The target is an NAD-binding protein from Halobacteria.

Target sequence: MTRRTILRDTLARTAGPPTLLVVSDSHAGSMLASAFEPTADVRLVTDHRSAAGQLPDGVQVTVGDVTSLETLADAVDADAAVVALRRDRQAVLVTQLLRTHFDLETVVAVLNDPQRREAVADIATTVVCGSTLLATELRREIERSLPAFEPA

Starting binder sequence: MRDVIRKLFKNAKDNPDEKNVRKARKPFNGRPDVSDEVKKLIGLVPESFKRMKNSNDPTKLEKLRHLLSTLLFLFENDDDDDDDRRRRR

A model of the two together, with the target as the first chain:
Amino acid sequence: MTRRTILRDTLARTAGPPTLLVVSDSHAGSMLASAFEPTADVRLVTDHRSAAGQLPDGVQVTVGDVTSLETLADAVDADAAVVALRRDRQAVLVTQLLRTHFDLETVVAVLNDPQRREAVADIATTVVCGSTLLATELRREIERSLPAFEPA
Amino acid sequence: MRDVIRKLFKNAKDNPDEKNVRKARKPFNGRPDVSDEVKKLIGLVPESFKRMKNSNDPTKLEKLRHLLSTLLFLFENDDDDDDDRRRRR
């Protein structure tokens, strides 16, 4: 039994599906929101009004300044959050707001510059480096598709 | 001076009493040239300190230390950056 399974069982007993907050200014956030909509109460905070028209109806969308406490107010009762912002400085700021002002205990931060990982390593539950993931996947696709680049 | 500010933040992280926290915030008072991110985090310091002071919960102390670390990190990167905020105006 995994820790994820234990958490899901606990939430089902008290409040129904878990609530996931996604704070994003990119397509990655909208894609994540769509992926979790069948199994979670998803709340998307974004600065892109157009993202709202392309999401499943079950996703609750708030459009505004993603760094504003007022726009982030829906974070109050979320079980977990993901911060996926193109500007790493804003990702650091929002992660800190969620941890310190809203007291969320589970925050996953996506950063693009690995040198900025240290800024959130102590405050985010998990730090994902988007540039590392992209490079790893592109390497795998090149190796799969182009035999000349396969490791011996 | 950056070395002075770094030292003040390290002191506040190591011993987060009212005096040290106030000393770490003081260089930012009235400075219009810090980034919006730094300004917003500075504004959280009094609230985070108050929560720590009014609670026996050790997680409140760790939250204040993390806030101070994040603030120092963003401030140090502000000074290395051509301020895009100025170009937009």

All structures and binding outcomes here are computational predictions, and none comes from an assay.

## Binder positions 67 and 74

Arginine in place of Leu67, with lysine in place of Leu74, makes the binder's predicted binding much worse than that of the starting design, the first baseline. These leucines, on the binder's fourth helix, pack against the target: Leu67 on Gln96, Leu74 on Arg89 and Val92. The variant has no reliable pose, but positive charge near target Arg89 is a plausible liability.

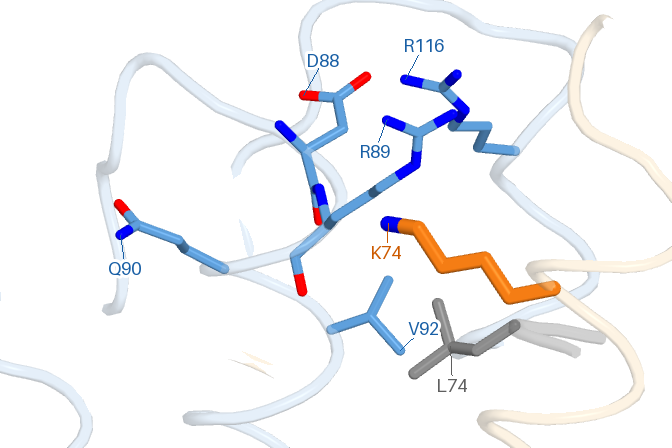
Lysine in place of Leu74 near target Arg89 and Val92, with the old side chain gray, the new one orange and target residues blue. Here and below, any dashes link polar atoms that lie close in one sampled model; a bond that most other predictions lack is treated as absent in the text.

## Binder positions 60 and 74

A variant with tyrosine in place of Lys60 and alanine in place of Leu74 is predicted to be a weaker binder than the baseline. Its placement is uncertain. Tyrosine cannot reproduce the lysine's salt bridge to target Asp103, and alanine offers less packing surface than leucine; either could matter.

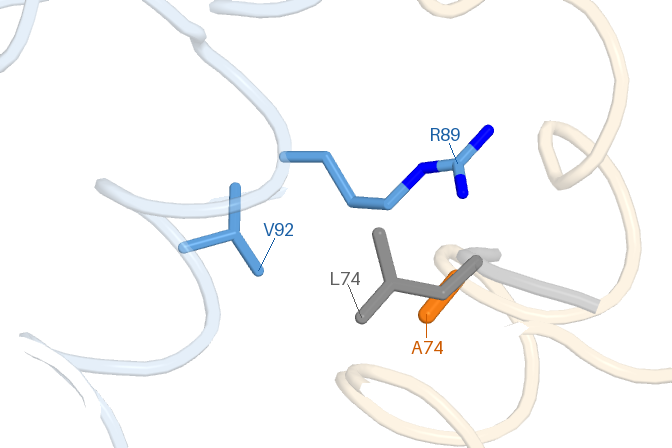
Alanine in place of Leu74, with target Arg89 and Val92.

## Binder positions 40 and 66

With serine in place of Lys40 and tyrosine in place of His66, the binder is expected to engage the target far less strongly than the baseline. Lys40 hydrogen-bonds to target Thr67 and packs on Leu93, while His66 sits against target Asp122 and Ile123. Serine may be too short or tyrosine too bulky, but no dependable pose emerges.

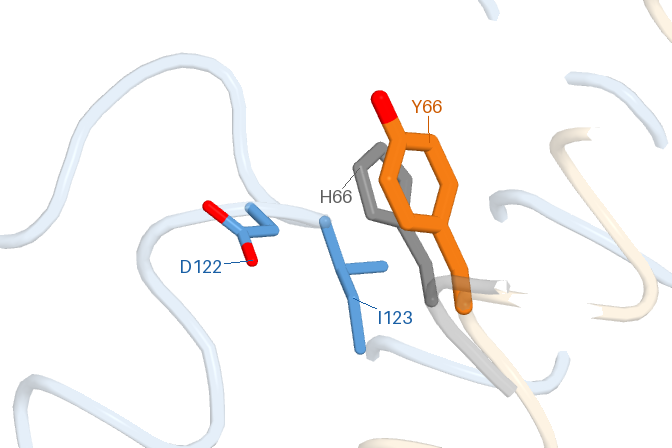
Tyrosine in place of His66, with target Asp122 and Ile123.

## Binder positions 41 and 74

Arginine in place of Leu41, with methionine in place of Leu74, makes predicted binding much worse. Leu41, on the binder's third helix, packs against target Leu93 and Gln96, where a charge could be costly to bury. The variant's pose is unresolved, and the mutations' effects cannot be separated.

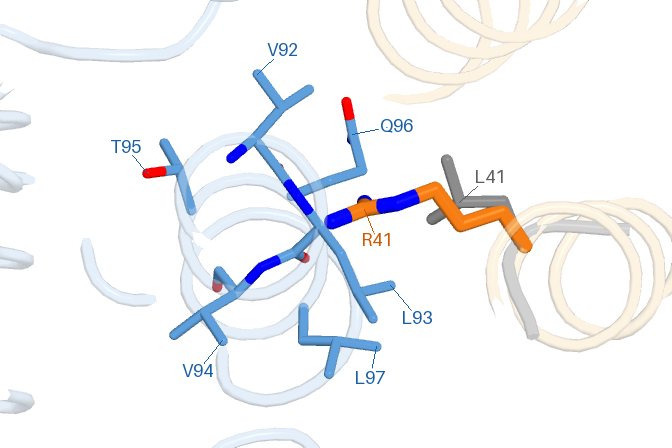
Arginine in place of Leu41 near target Leu93 and Gln96, with the variant laid onto the earlier design's pose.

## Binder positions 67 and 73

The variant with threonine in place of Leu67 and arginine in place of Phe73 is computed to be weaker than the baseline. Thr67 trades packing on target Gln96 for a hydrogen bond. Phe73 lies against target Arg116 and Ala119; arginine instead contacts Glu118 and Ala119 and forms a salt bridge with Asp122. Exposed polar contacts may not repay the lost hydrophobic packing.

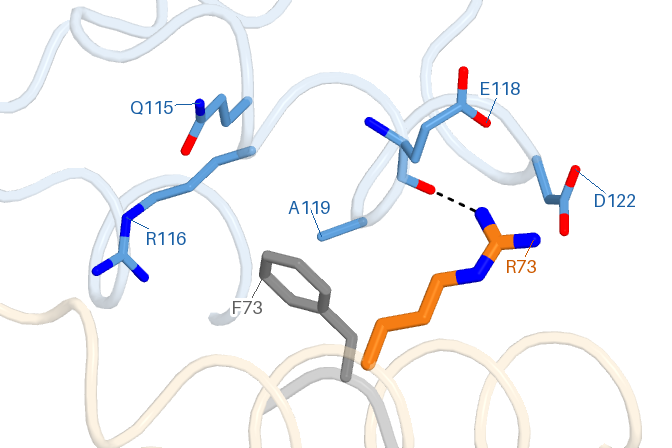
Arginine in place of Phe73, with target Arg116, Glu118, Ala119 and Asp122.

## Binder position 66

With serine in place of His66, the binder is predicted to engage the target more strongly, and this becomes the baseline. Histidine packs on target Asp122 and Ile123 and hydrogen-bonds to the Asp122 backbone, whereas serine only grazes these residues and Gln96. Lost contacts do not explain the gain, though a smaller side chain may let the helix settle better.

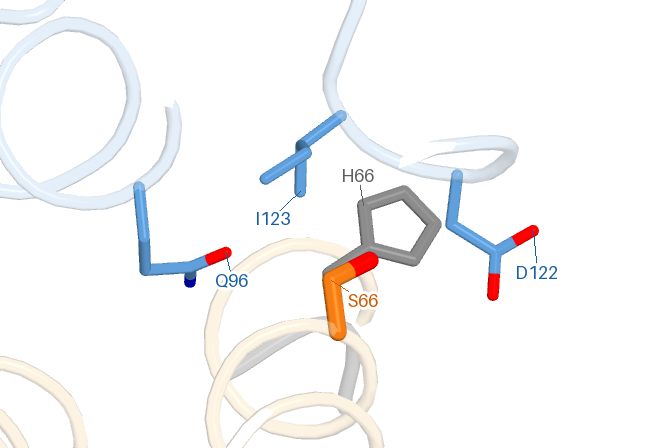
Serine in place of His66, with target Gln96, Asp122 and Ile123.

## Binder positions 21 and 67

Isoleucine in place of Val21, with threonine in place of Leu67, improves predicted binding, and both carry forward. Position 21, on the second helix, has no lasting target contact. Thr67 again hydrogen-bonds to target Gln96, whose amide suits a hydroxyl. Binder Glu37 gains packing on target Gln90, while binder Leu41, Leu44 and Glu47 each lose contact with a target residue. Neither mutation is isolated, but the result suggests that Arg73 was the liability in the earlier Thr67 variant.

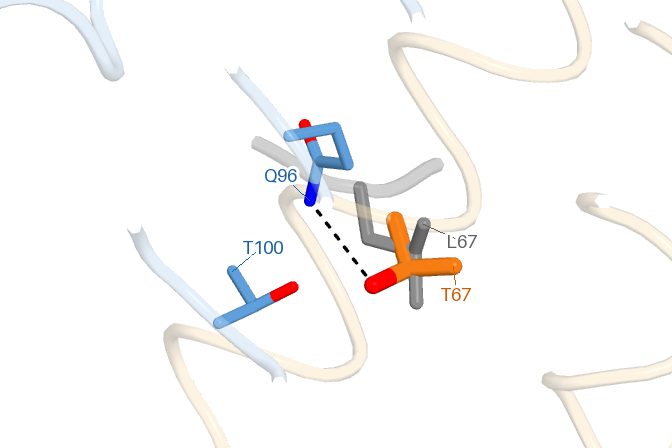
Threonine in place of Leu67, with target Gln96 and Thr100.

## Binder positions 63 and 74

A variant with tryptophan in place of Lys63 and aspartate in place of Leu74 is predicted to be much weaker than the baseline. Tryptophan gives up the salt bridge to target Asp103 and spreads over Arg99, Thr100, Asp122 and Ile123. Asp74 makes no stable contact. The binder shifts, and its Ser35 and Glu37 lose their polar bonds to target Arg89, which may outweigh the added packing.

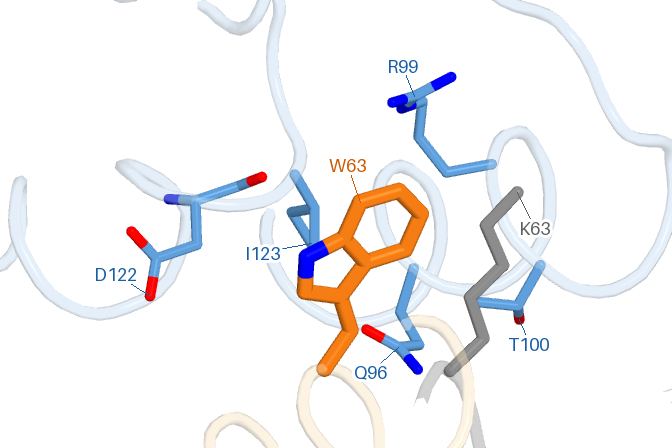
Tryptophan in place of Lys63 near target Arg99, Thr100, Asp122 and Ile123, with the old binder laid onto the new pose.

## Binder positions 51 and 74

With asparagine in place of Arg51 and tyrosine in place of Leu74, the binder is modelled as engaging the target far less strongly than the baseline. The shorter asparagine loses arginine's hydrogen bonds to target His101. Tyr74 keeps contact with target Arg89 but packs on Leu93 instead of Val92. The pose moves, breaking salt bridges to target Arg89 and Asp103, so the ring may fit poorly.

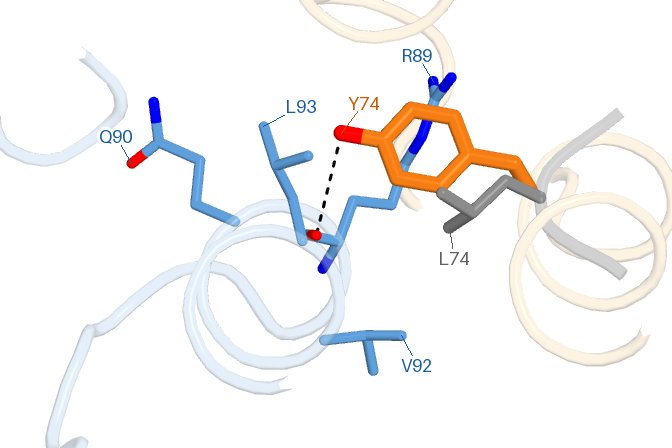
Tyrosine in place of Leu74, with target Arg89, Val92 and Leu93.

## Binder position 37

Proline in place of Glu37 makes predicted binding worse. The glutamate, on the third helix, forms a salt bridge with target Arg89 and packs on Arg89, Gln90 and Leu93. Proline retains only the Leu93 contact, and binder Arg51 loses its bond to the target's His101 backbone. Glutamate's charge and reach both appear useful.

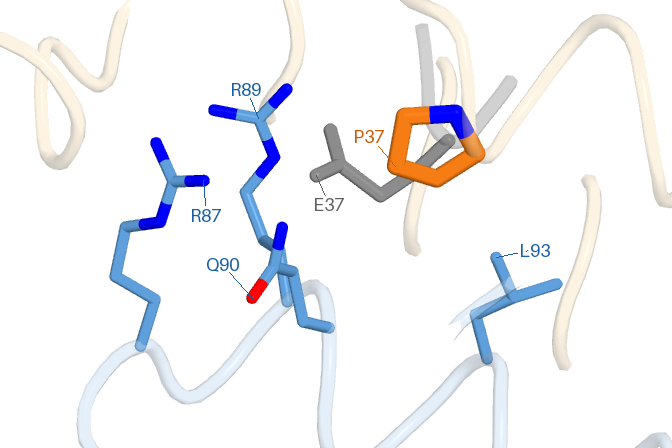
Proline in place of Glu37, with target Arg87, Arg89, Gln90 and Leu93.

## Binder positions 47 and 71

The variant with leucine in place of Glu47 and isoleucine in place of Leu71 is predicted to be the stronger binder and becomes the baseline. Neither original residue holds a steady target contact. Leu47 just brushes target His101, and Ile71 stays out of contact. Binder Leu41 regains packing on target Gln96, so the benefit may be indirect.

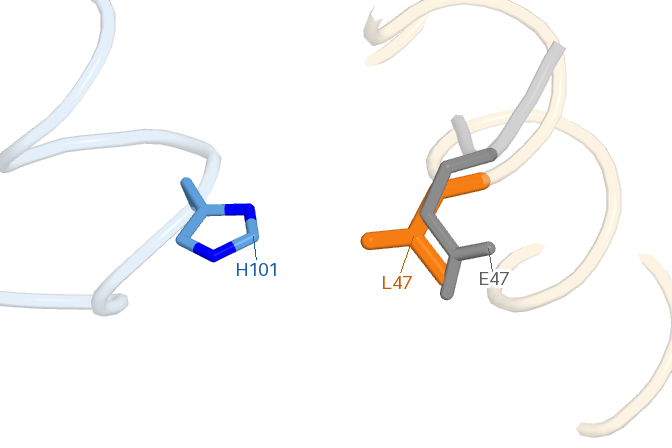
Leucine in place of Glu47, with target His101.

## Binder position 74

With aspartate in place of Leu74 as the only mutation, the binder is expected to engage the target far less strongly than the baseline. No reliable pose remains. Although target Arg89 is positive, this site seems to need nonpolar packing against that residue's aliphatic stem and the neighbouring Val92.

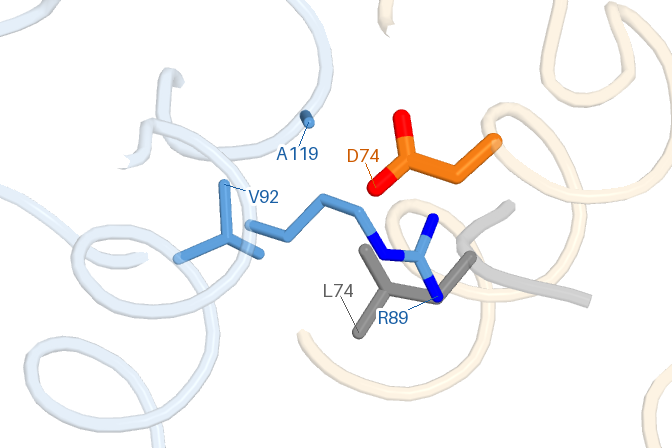
Aspartate in place of Leu74 near target Arg89, Val92 and Ala119, with the variant laid onto the earlier design's pose.

## Binder position 35

Aspartate in place of Ser35 leaves predicted binding about the same, and the baseline stays. This loop residue exchanges a hydrogen bond to target Arg89 for a salt bridge. Binder Glu37 and Asp78 already pair with that arginine, so another acid may add little.

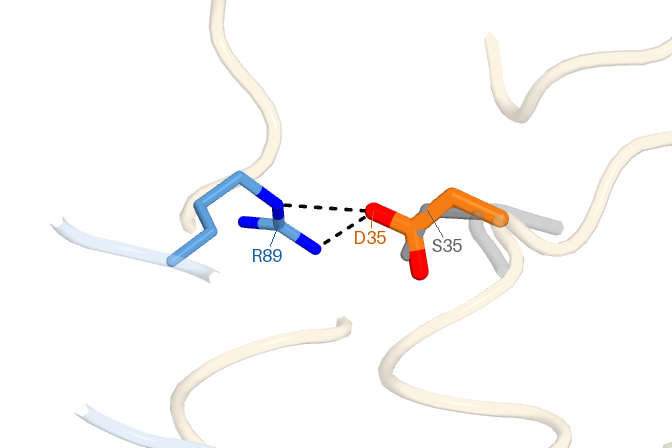
Aspartate in place of Ser35, with target Arg89.

## Binder positions 78 and 81

A variant with proline in place of Asp78 and glutamate in place of Asp81 is computed to be neither clearly stronger nor weaker, and is not kept. Pro78 gives up the salt bridge to target Arg89, while position 81 stays off the interface. Binder Asp79 picks up a salt bridge to target Arg87, possibly compensating.

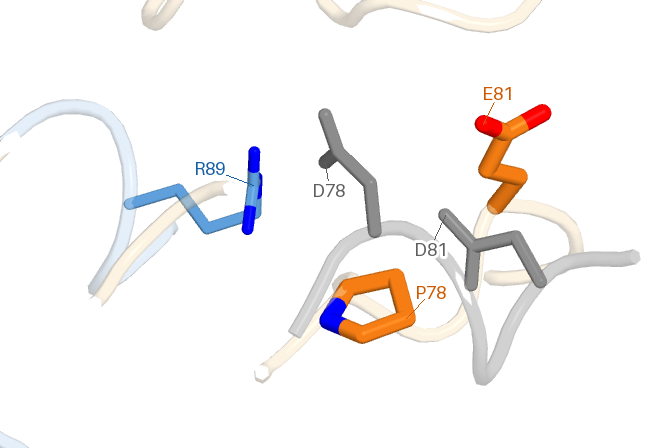
Proline in place of Asp78 and glutamate in place of Asp81, with target Arg89.

## Binder position 41

With arginine in place of Leu41 on its own, the binder is predicted to engage the target far less strongly than the baseline. Arginine hydrogen-bonds to target Gln96 but abandons the packing on Leu93. The binder shifts, gaining contacts at target Asp122 and Ile123 while its Glu37 loses hold of target Arg89 and Gln90. A long, charged side chain apparently disrupts this hydrophobic contact.

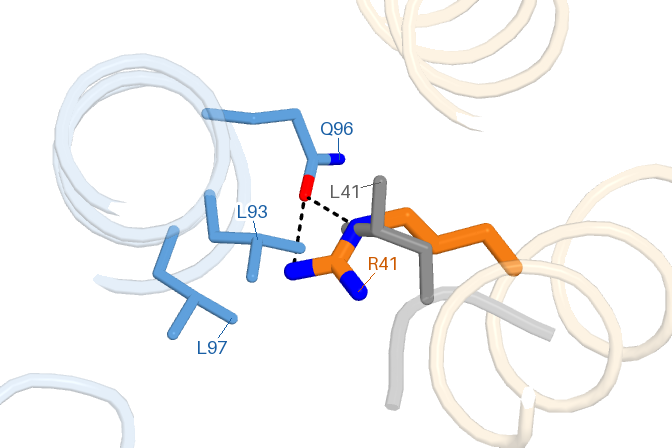
Arginine in place of Leu41, with target Leu93, Gln96 and Leu97.

## Binder positions 27 and 73

Alanine in place of Pro27, with tyrosine in place of Phe73, makes little difference to predicted binding, so the baseline stands. Position 27 makes no lasting target contact. Tyrosine packs on target Ala119 as phenylalanine does, suggesting that either ring serves.

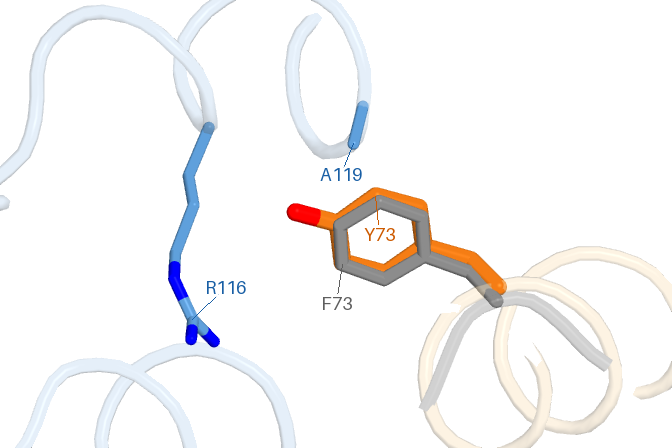
Tyrosine in place of Phe73, with target Arg116 and Ala119.

## Binder positions 44 and 51

The variant with phenylalanine in place of Leu44 and glutamate in place of Arg51 is predicted to be weaker than the baseline. Phe44 leaves target Leu69 for Leu97, Thr100 and His101. Glu51 cannot donate arginine's hydrogen bond to the target's His101 backbone. That loss may be the cause, though neither mutation is tested alone.

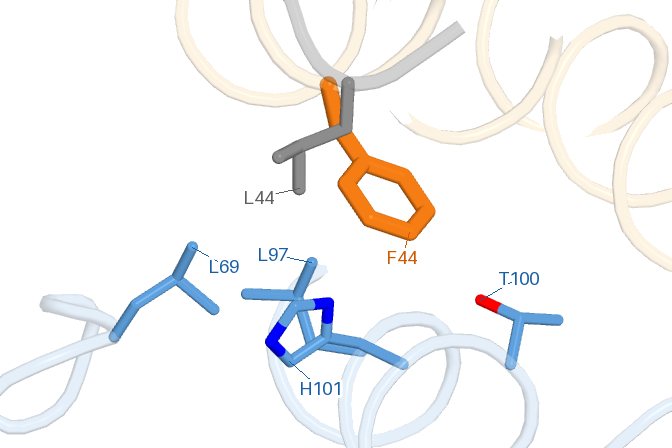
Phenylalanine in place of Leu44, with target Leu69, Leu97, Thr100 and His101.

## Best design and interface preferences

The best design carries Ile21, Leu47, Ser66, Thr67 and Ile71. It has a confidently modelled interface and is predicted to bind far better than the starting design.

Final binder sequence: MRDVIRKLFKNAKDNPDEKNIRKARKPFNGRPDVSDEVKKLIGLVPLSFKRMKNSNDPTKLEKLRSTLSTILFLFENDDDDDDDRRRRR

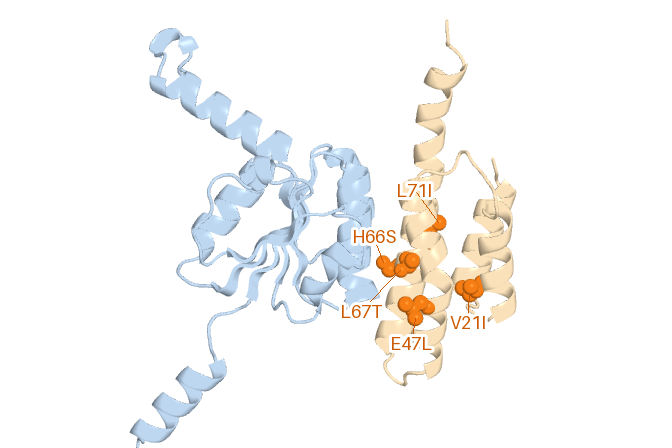
The final complex, with the target pale blue, the binder pale orange and side chains that differ from the start as orange spheres.

The predictions favor leucines at binder positions 41 and 74, packed against target Leu93 and Val92 respectively. They also favor small hydroxyl side chains around target Gln96, which hydrogen-bonds to binder Ser66, Thr67 and Thr70 in the final model. Either phenylalanine or tyrosine suits binder position 73, against target Ala119.

Around this core, binder Glu37 pairs with target Arg87 and Arg89, while binder positions 35 and 78 appear more tolerant. Binder Lys40 reaches target Asp65 and Thr67, binder Arg51 bonds to the target's His101 backbone, and binder Lys60 and Lys63 pair with target Asp103. These basic residues look worth keeping, although they are changed only in double mutants.

The clearest changes to avoid in the binder are arginine at 41, aspartate at 74 and proline at 37. Every variant that replaces Leu74 is predicted to bind worse, and extra salt bridges or broader packing do not by themselves promise an improvement.